Researcher: The target is a PadR N-terminal domain-containing transcription regulator from Actinomycetes.

Target sequence: MADSQLRKGVLELIVLASLSRAPAYGGALLQRLENAGMAVSAGTLYPLLNRLKKAGHLAIHWEESPAGPPRKIYTITAAGRSYGERLAGEWRNLAAVVTSHLTALTTDRGDNNAGA

Starting minibinder: SREDTRRVARAVREKAERWARERYGFTPEEIEEVFRRFRERLAKLEEKIAPFGPEVIYDMMEDIMLDVIDEMLRRKRRRRS

A model of the two together, with the target as the first chain:
Amino acid sequence: MADSQLRKGVLELIVLASLSRAPAYGGALLQRLENAGMAVSAGTLYPLLNRLKKAGHLAIHWEESPAGPPRKIYTITAAGRSYGERLAGEWRNLAAVVTSHLTALTTDRGDNNAGA
Amino acid sequence: SREDTRRVARAVREKAERWARERYGFTPEEIEEVFRRFRERLAKLEEKIAPFGPEVIYDMMEDIMLDVIDEMLRRKRRRRS
């Protein structure tokens, strides 16, 4: 598994979760992620949004506003929620495998269980 | 690419001009100001976005242009009030 694929998977999961809580346009999502401690650049986020839209995981609609111009709003689809759930499951499985091997290496069962 | 970036910028400007004029009644002077602010923001980003495909570049530029139009609309309302 390449580092770029791992990072993409994490960001995709976070973006899908964020949009599941509330739809947003790209600029608003950038700010929302920054406020949550997960700052990303526009150059990272917009390609991801485009890919998720093309895959059918996000839908767009224009939201009218009496105070300003309309915005292209991203909304998670049912397929996007299913994809996010699968991705979350894959991440949990991977994290468990990694933790187990790191525990064996850094906190060896013998080291942690020296009295046991 | 640089060529994709220029082509997309022209497309976004044409849509924005049509929209600003027809939907919001911007004067030619106001449309020129929209384009000036858009160009300023693009100049800071142009090389950073050139590697992306045209659809991604369009979405980024569209949000920037809409931000500019939003700022101009707020300015117009303050002057009229």

Modeller: Every structure and outcome here is a computed prediction, not a measurement.

Researcher: The first mutant swaps W to M at position 19, in the binder's first helix. Is it predicted to bind more strongly than the starting design, or more weakly?

Modeller: More strongly, so it becomes the incumbent. Methionine rests against the target's loop residue P70, as tryptophan does, while binder R77 stops leaning on target A67. A slimmer, flexible side chain may fit the proline better, though the contacts don't establish why.

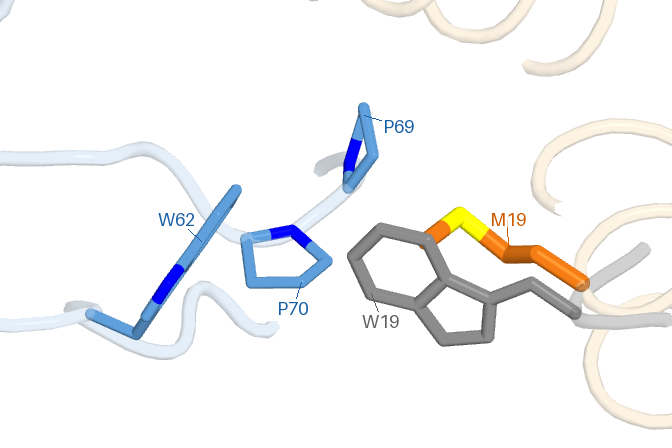
W to M at position 19 near target W62, P69 and P70, with the old side chain gray, the new one orange and the target's residues blue. Dashes in these pictures mark polar contacts in a single prediction; some don't hold up in repeat predictions, and the text doesn't count them.

Researcher: Do E to L at position 62 and D to Q at position 63, in the third helix, make a weaker or stronger predicted partner?

Modeller: Much weaker, it appears. Leucine gives up the salt bridge to target K72 and only grazes target W62. Glutamine loses the aspartate's bonds to target Y46 and R71, hydrogen-bonding to target Y74 instead. Binder V56 and D59 also leave Y46. Removing neighbouring acids from a basic patch may unsettle the helix, but neither swap can be singled out.

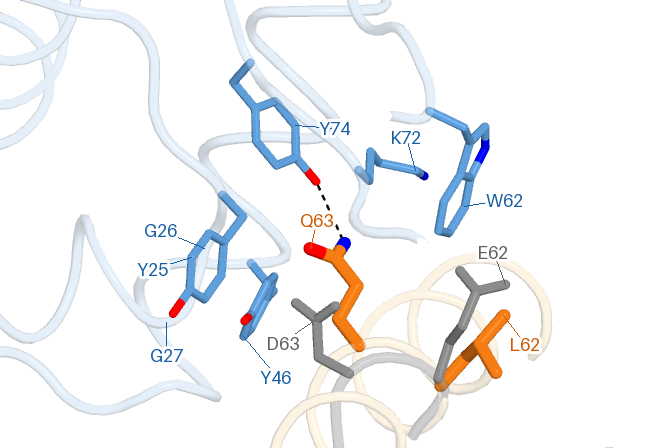
E to L at position 62 and D to Q at position 63, with target Y46, W62, K72 and Y74.

Researcher: Would you expect D to R at position 59 with E to R at position 62 to bind less well than the incumbent?

Modeller: Yes, far weaker binding is expected. Both original acids pair with target K72. The mutant cannot be placed reliably on the target, so its contacts are unknown, but repulsion between the arginines and that lysine is plausible.

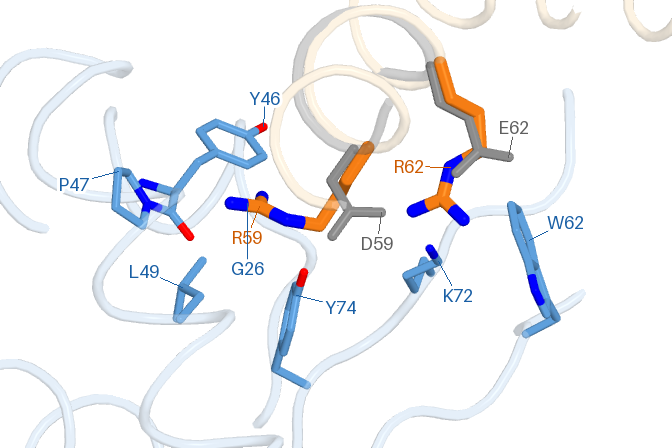
D to R at position 59 and E to R at position 62, laid onto the earlier design's pose, with target Y46, W62 and K72.

Researcher: How does K to A at position 15 affect the bound state?

Modeller: It is predicted to be essentially unaltered, and the incumbent stays. This first-helix lysine only brushes target W62, so little seems lost when alanine makes no lasting contact.

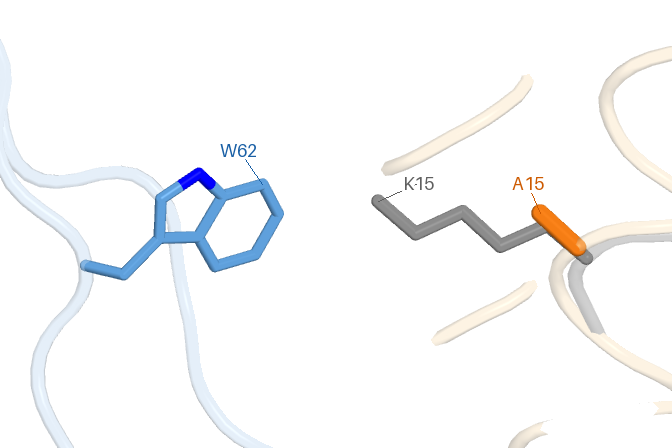
K to A at position 15, with target W62.

Researcher: Is the predicted effect of D to S at position 59 on affinity positive, negative or null?

Modeller: About null, so it isn't kept. Serine still lies against target Y46 and replaces the salt bridge to target K72 with a hydrogen bond. A small polar group apparently suffices here.

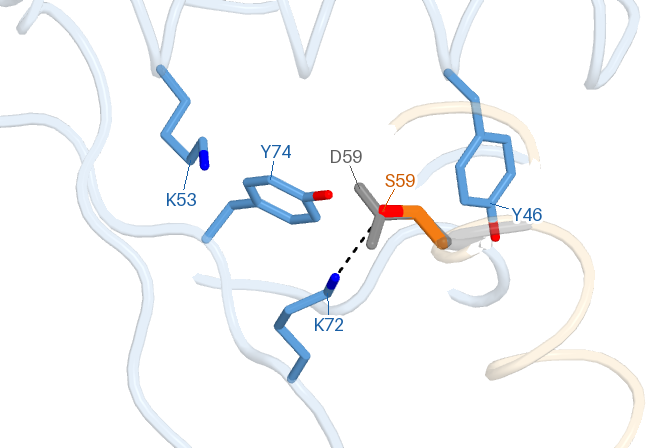
D to S at position 59, with target Y46 and K72.

Researcher: Which describes D to Y at position 67, a stronger predicted binder or a weaker one?

Modeller: A far weaker one. This third-helix aspartate forms a salt bridge with target R71, whereas tyrosine finds no stable partner. Binder D63 loses a backbone hydrogen bond to R71, and binder L66 no longer rests against that arginine. Binder D70 picks up a salt bridge to R71, evidently without compensating. I infer that D67 helps hold the arginine where its neighbours can reach it.

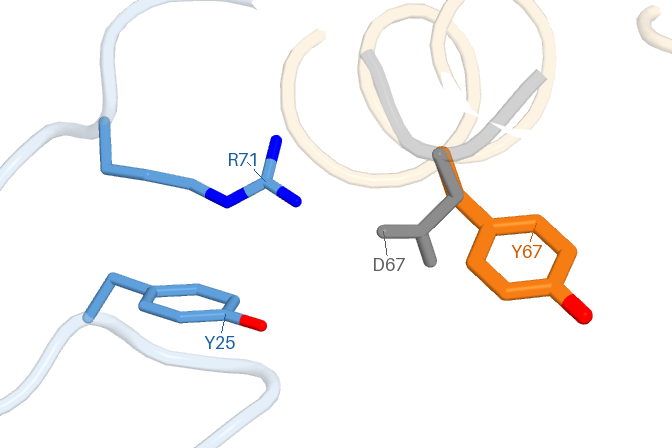
D to Y at position 67, with target Y25 and R71.

Researcher: With K to R at position 15 and E to P at position 62, is the mutant a weaker or stronger partner?

Modeller: Much weaker, the prediction says. Neither new residue holds on to the target. The glutamate's contacts with target W62 and K72 vanish, and binder V56 and D59 leave target Y46. Proline disrupts helices and position 15 tolerates alanine, so I suspect position 62, though the swaps aren't separated.

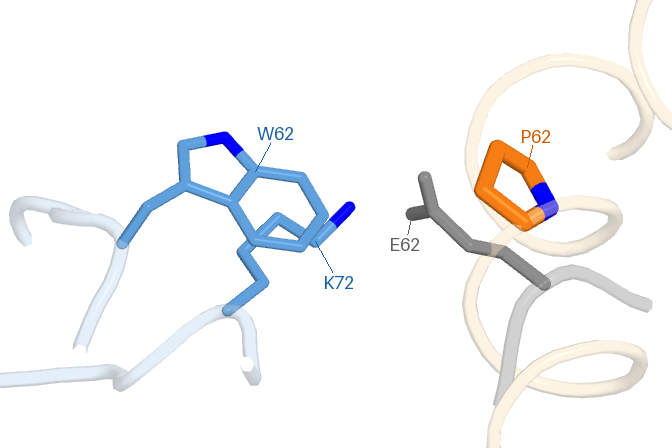
E to P at position 62, with target W62 and K72.

Researcher: Would you anticipate weaker binding from D to V at position 63 with L to V at position 66?

Modeller: Yes, much weaker binding is predicted, with no trustworthy placement on the target. In the incumbent, binder D63 bonds to target Y46 and R71, and binder L66 nestles against target W62, P69 and R71. Valine is short, nonpolar and poorly suited to helices, so either swap or both could be responsible.

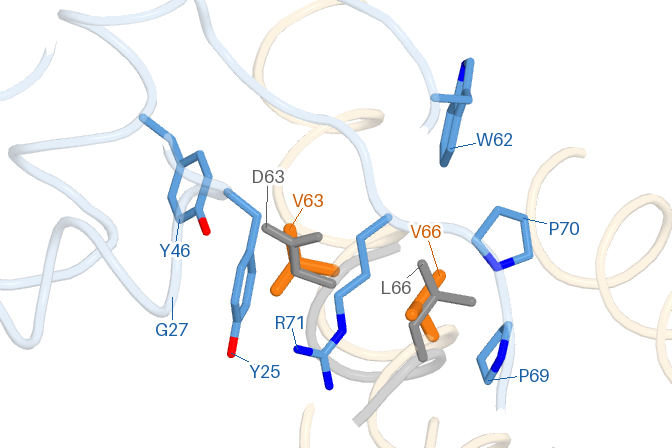
D to V at position 63 and L to V at position 66, with target Y46, W62, P69 and R71.

Researcher: What does L to F at position 66 do to the bound state?

Modeller: Its predicted stability hardly changes, so leucine stays. Phenylalanine keeps target P69 but leaves target W62 and R71, and binder E62 loses its salt bridge to target K72. New contacts may compensate: binder M19 reaches P69, while binder Y24 and D67 hydrogen-bond to the target's G68 backbone and Y25, respectively.

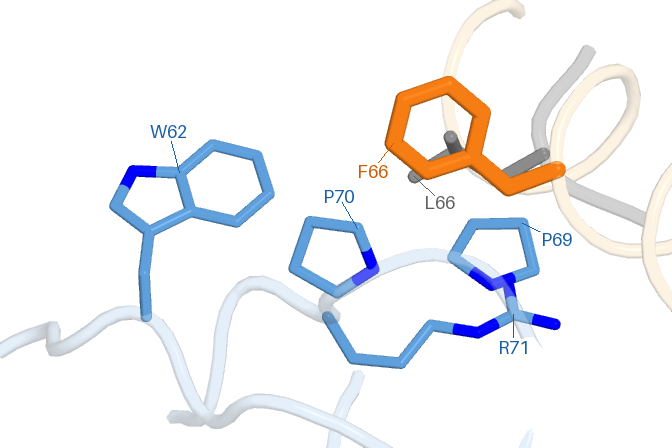
L to F at position 66, with target W62, P69, P70 and R71.

Researcher: Take D to E at position 63 with L to V at position 73. Is the effect on predicted affinity positive, negative or null?

Modeller: Negative. Glutamate keeps the hydrogen bond to target Y46 and the salt bridge to target R71, and reaches target Y25, but loses the backbone hydrogen bond to R71. Position 73, further along the helix, merely skims the target's loop either way. The longer acid may fit awkwardly, or valine may weaken the helix.

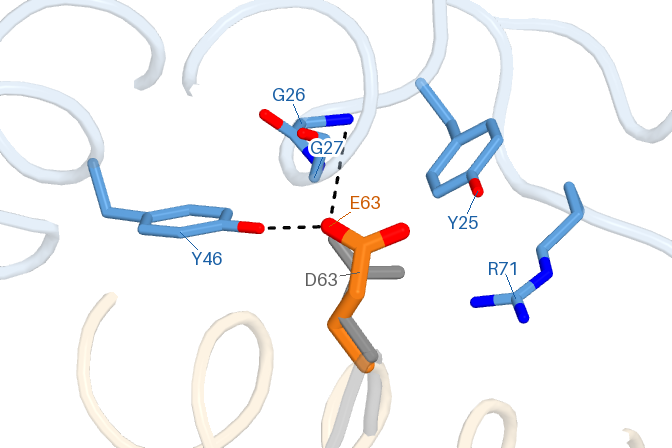
D to E at position 63, with target Y25, Y46 and R71.

Researcher: Now K to E at position 48, in the second helix, with F to L at position 52, in the following loop. A stronger predicted binder or a weaker one?

Modeller: A stronger one, and this mutant becomes the incumbent. Lysine makes no lasting contact, while glutamate hydrogen-bonds to target S41 and the backbone of target A42 and G43. That is the start of a helix, where exposed amides generally suit an acid. Leucine only brushes target G43 and P47, where phenylalanine sits snugly, and binder D63 gains a hydrogen bond to the target's G26 backbone. Neither swap can take the credit alone.

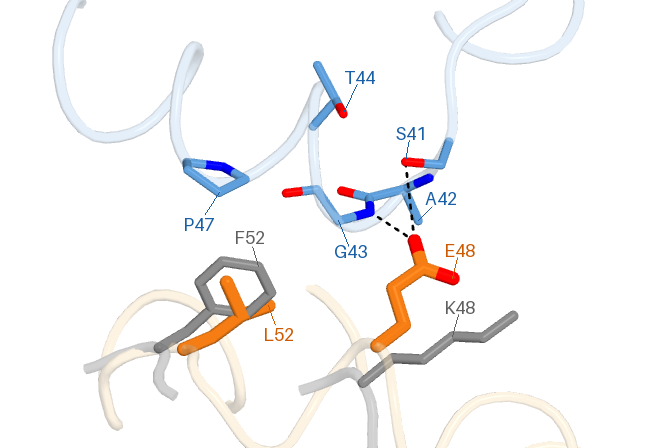
K to E at position 48 and F to L at position 52, with target S41, A42, G43 and P47.

Researcher: Does D to G at position 70 give a weaker or stronger predicted partner than this new incumbent?

Modeller: Apparently neither, so it is set aside. Glycine loses the salt bridge to target R71 and most contact with target P69, and binder R77 releases the target's A67 backbone. Binder D63 gains a salt bridge to R71, which may cover the loss.

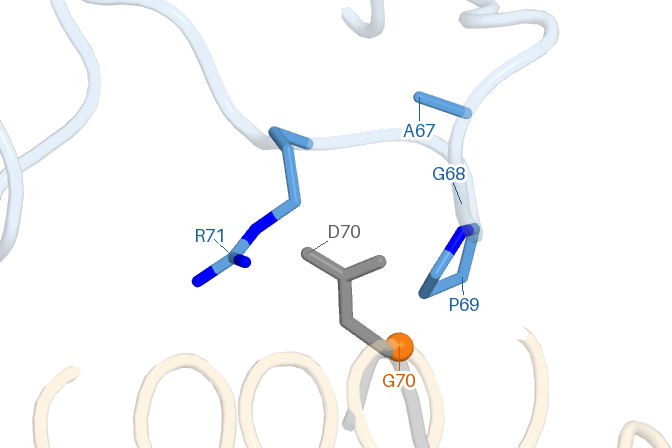
D to G at position 70, with target A67, P69 and R71.

Researcher: Would you expect I to M at position 49 to bind less well?

Modeller: No, comparable binding is expected, and the incumbent stands. Neither side chain at this second-helix position engages the target steadily.

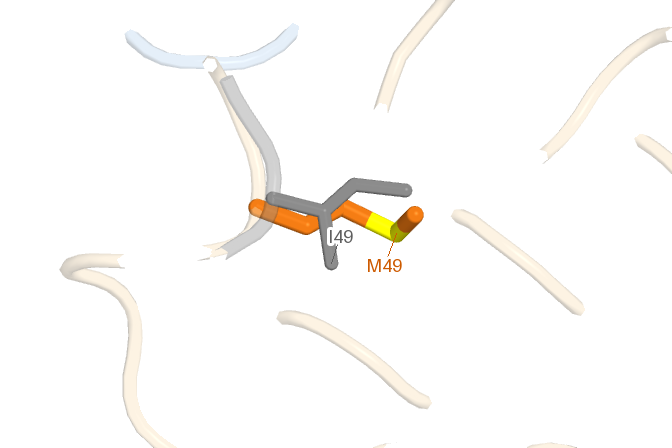
I to M at position 49, with no target residue close enough to draw.

Researcher: How do R to M at position 13 and E to A at position 47 affect the bound state?

Modeller: It is modelled as about equally stable, so neither is kept. These positions, in the first and second helices, make no sustained target contact before or after.

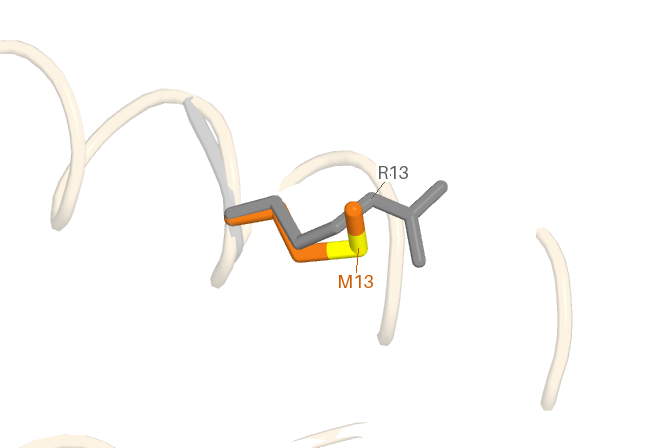
R to M at position 13, with no target residue near enough to show.

Researcher: Is E to Q at position 55 positive, negative or null for predicted affinity?

Modeller: Roughly null, so glutamate remains. Early in the third helix, it hydrogen-bonds to target N50 and forms salt bridges with target K53 and K54, whereas glutamine only grazes N50. The contacts don't explain this tolerance, though exposed salt bridges often contribute little because water competes for the charges.

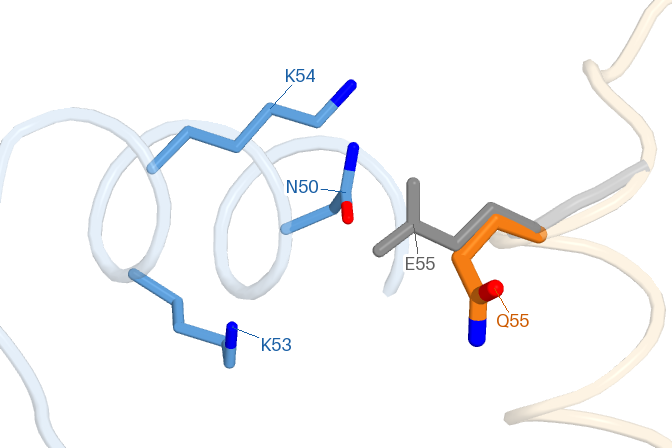
E to Q at position 55, with target N50, K53 and K54.

Researcher: Is D to G at position 63 predicted to be a stronger binder or a weaker one?

Modeller: Neither; predicted binding is equivalent, and the incumbent stays. Glycine loses the hydrogen bonds to target G26, Y46 and R71, and binder D59 leaves Y46. Binder L66 gains a backbone hydrogen bond to R71, while binder L52 and L73 settle against target P47 and G68. So D63 is dispensable in this incumbent. The earlier losses involving it could reflect ill-fitting side chains or the accompanying swaps.

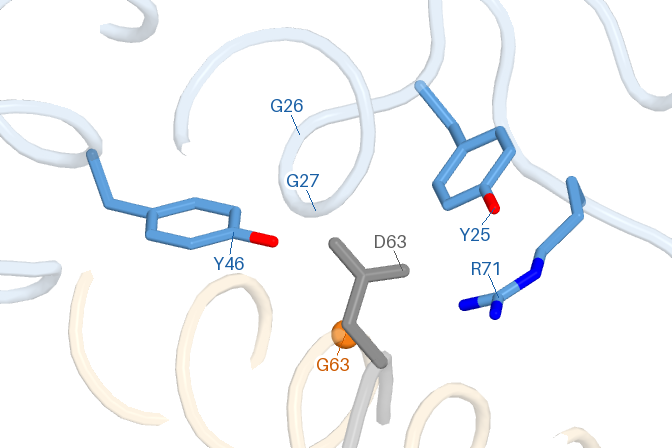
D to G at position 63, with target G26, Y46 and R71.

Researcher: Do R to M at position 13 and R to E at position 39 make a weaker or stronger predicted partner?

Modeller: Apparently neither, and they aren't carried forward. Neither position has a persistent target contact, which probably explains why even reversing the second-helix charge matters little.

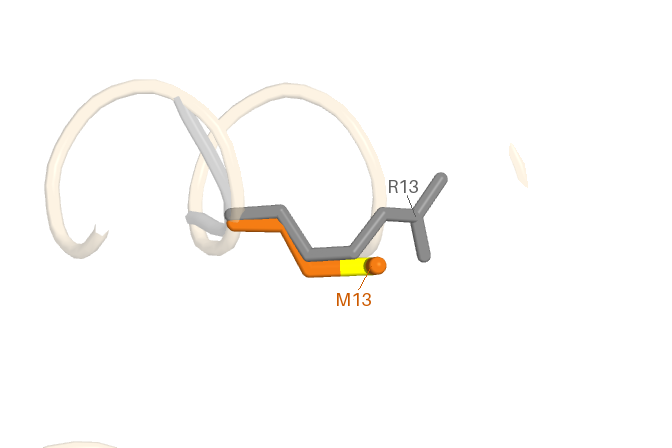
R to M at position 13, with no target residue within drawing range.

Researcher: Would you anticipate weaker binding from E to V at position 48?

Modeller: No, comparable binding is predicted, and glutamate stays. Valine loses the hydrogen bonds to target S41, A42 and G43, only brushing G43. Those bonds therefore seem unnecessary, and the earlier gain may come from removing the lysine or from leucine at position 52.

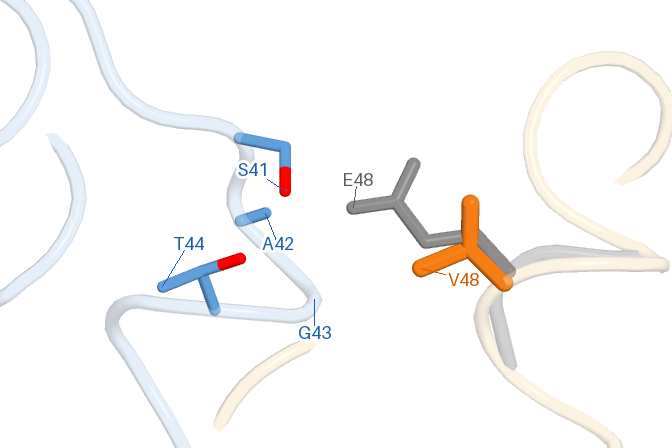
E to V at position 48, with target S41, A42 and G43.

Researcher: Which design is best overall?

Modeller: The incumbent, with W to M at position 19, K to E at position 48 and F to L at position 52. It is predicted to bind better than the start, with a confidently modelled interface.

Final sequence: SREDTRRVARAVREKAERMARERYGFTPEEIEEVFRRFRERLAKLEEEIAPLGPEVIYDMMEDIMLDVIDEMLRRKRRRRS

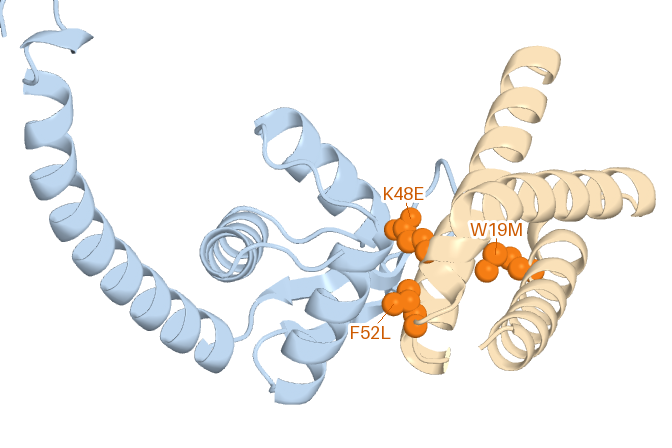
The whole final complex, with the target pale blue, the binder pale orange and side chains that differ from the start as orange spheres.

Researcher: What does this target want from a binder?

Modeller: The predictions favor a helix that presents acids to target R71 and K72, with nonpolar side chains between them. Binder D67 has the clearest support. E62 probably matters too: every mutant replacing it fares far worse, though each carries another swap. Position 66 accepts leucine or phenylalanine against target P69. Binder V56 and M60 cover target Y46, but their importance is untested.

Around that core, the predictions favor methionine over tryptophan at position 19, against target P70, and glutamate or valine at 48 alongside leucine at 52. Serine at 59, glutamine at 55 and glycine at 63 or 70 are each tolerated separately, so a visible bond isn't necessarily a needed one.

They disfavor tyrosine at 67 and, from paired swaps, arginines facing target K72, leucine or proline at 62, valines at 63 and 66, and glutamine or glutamate at 63.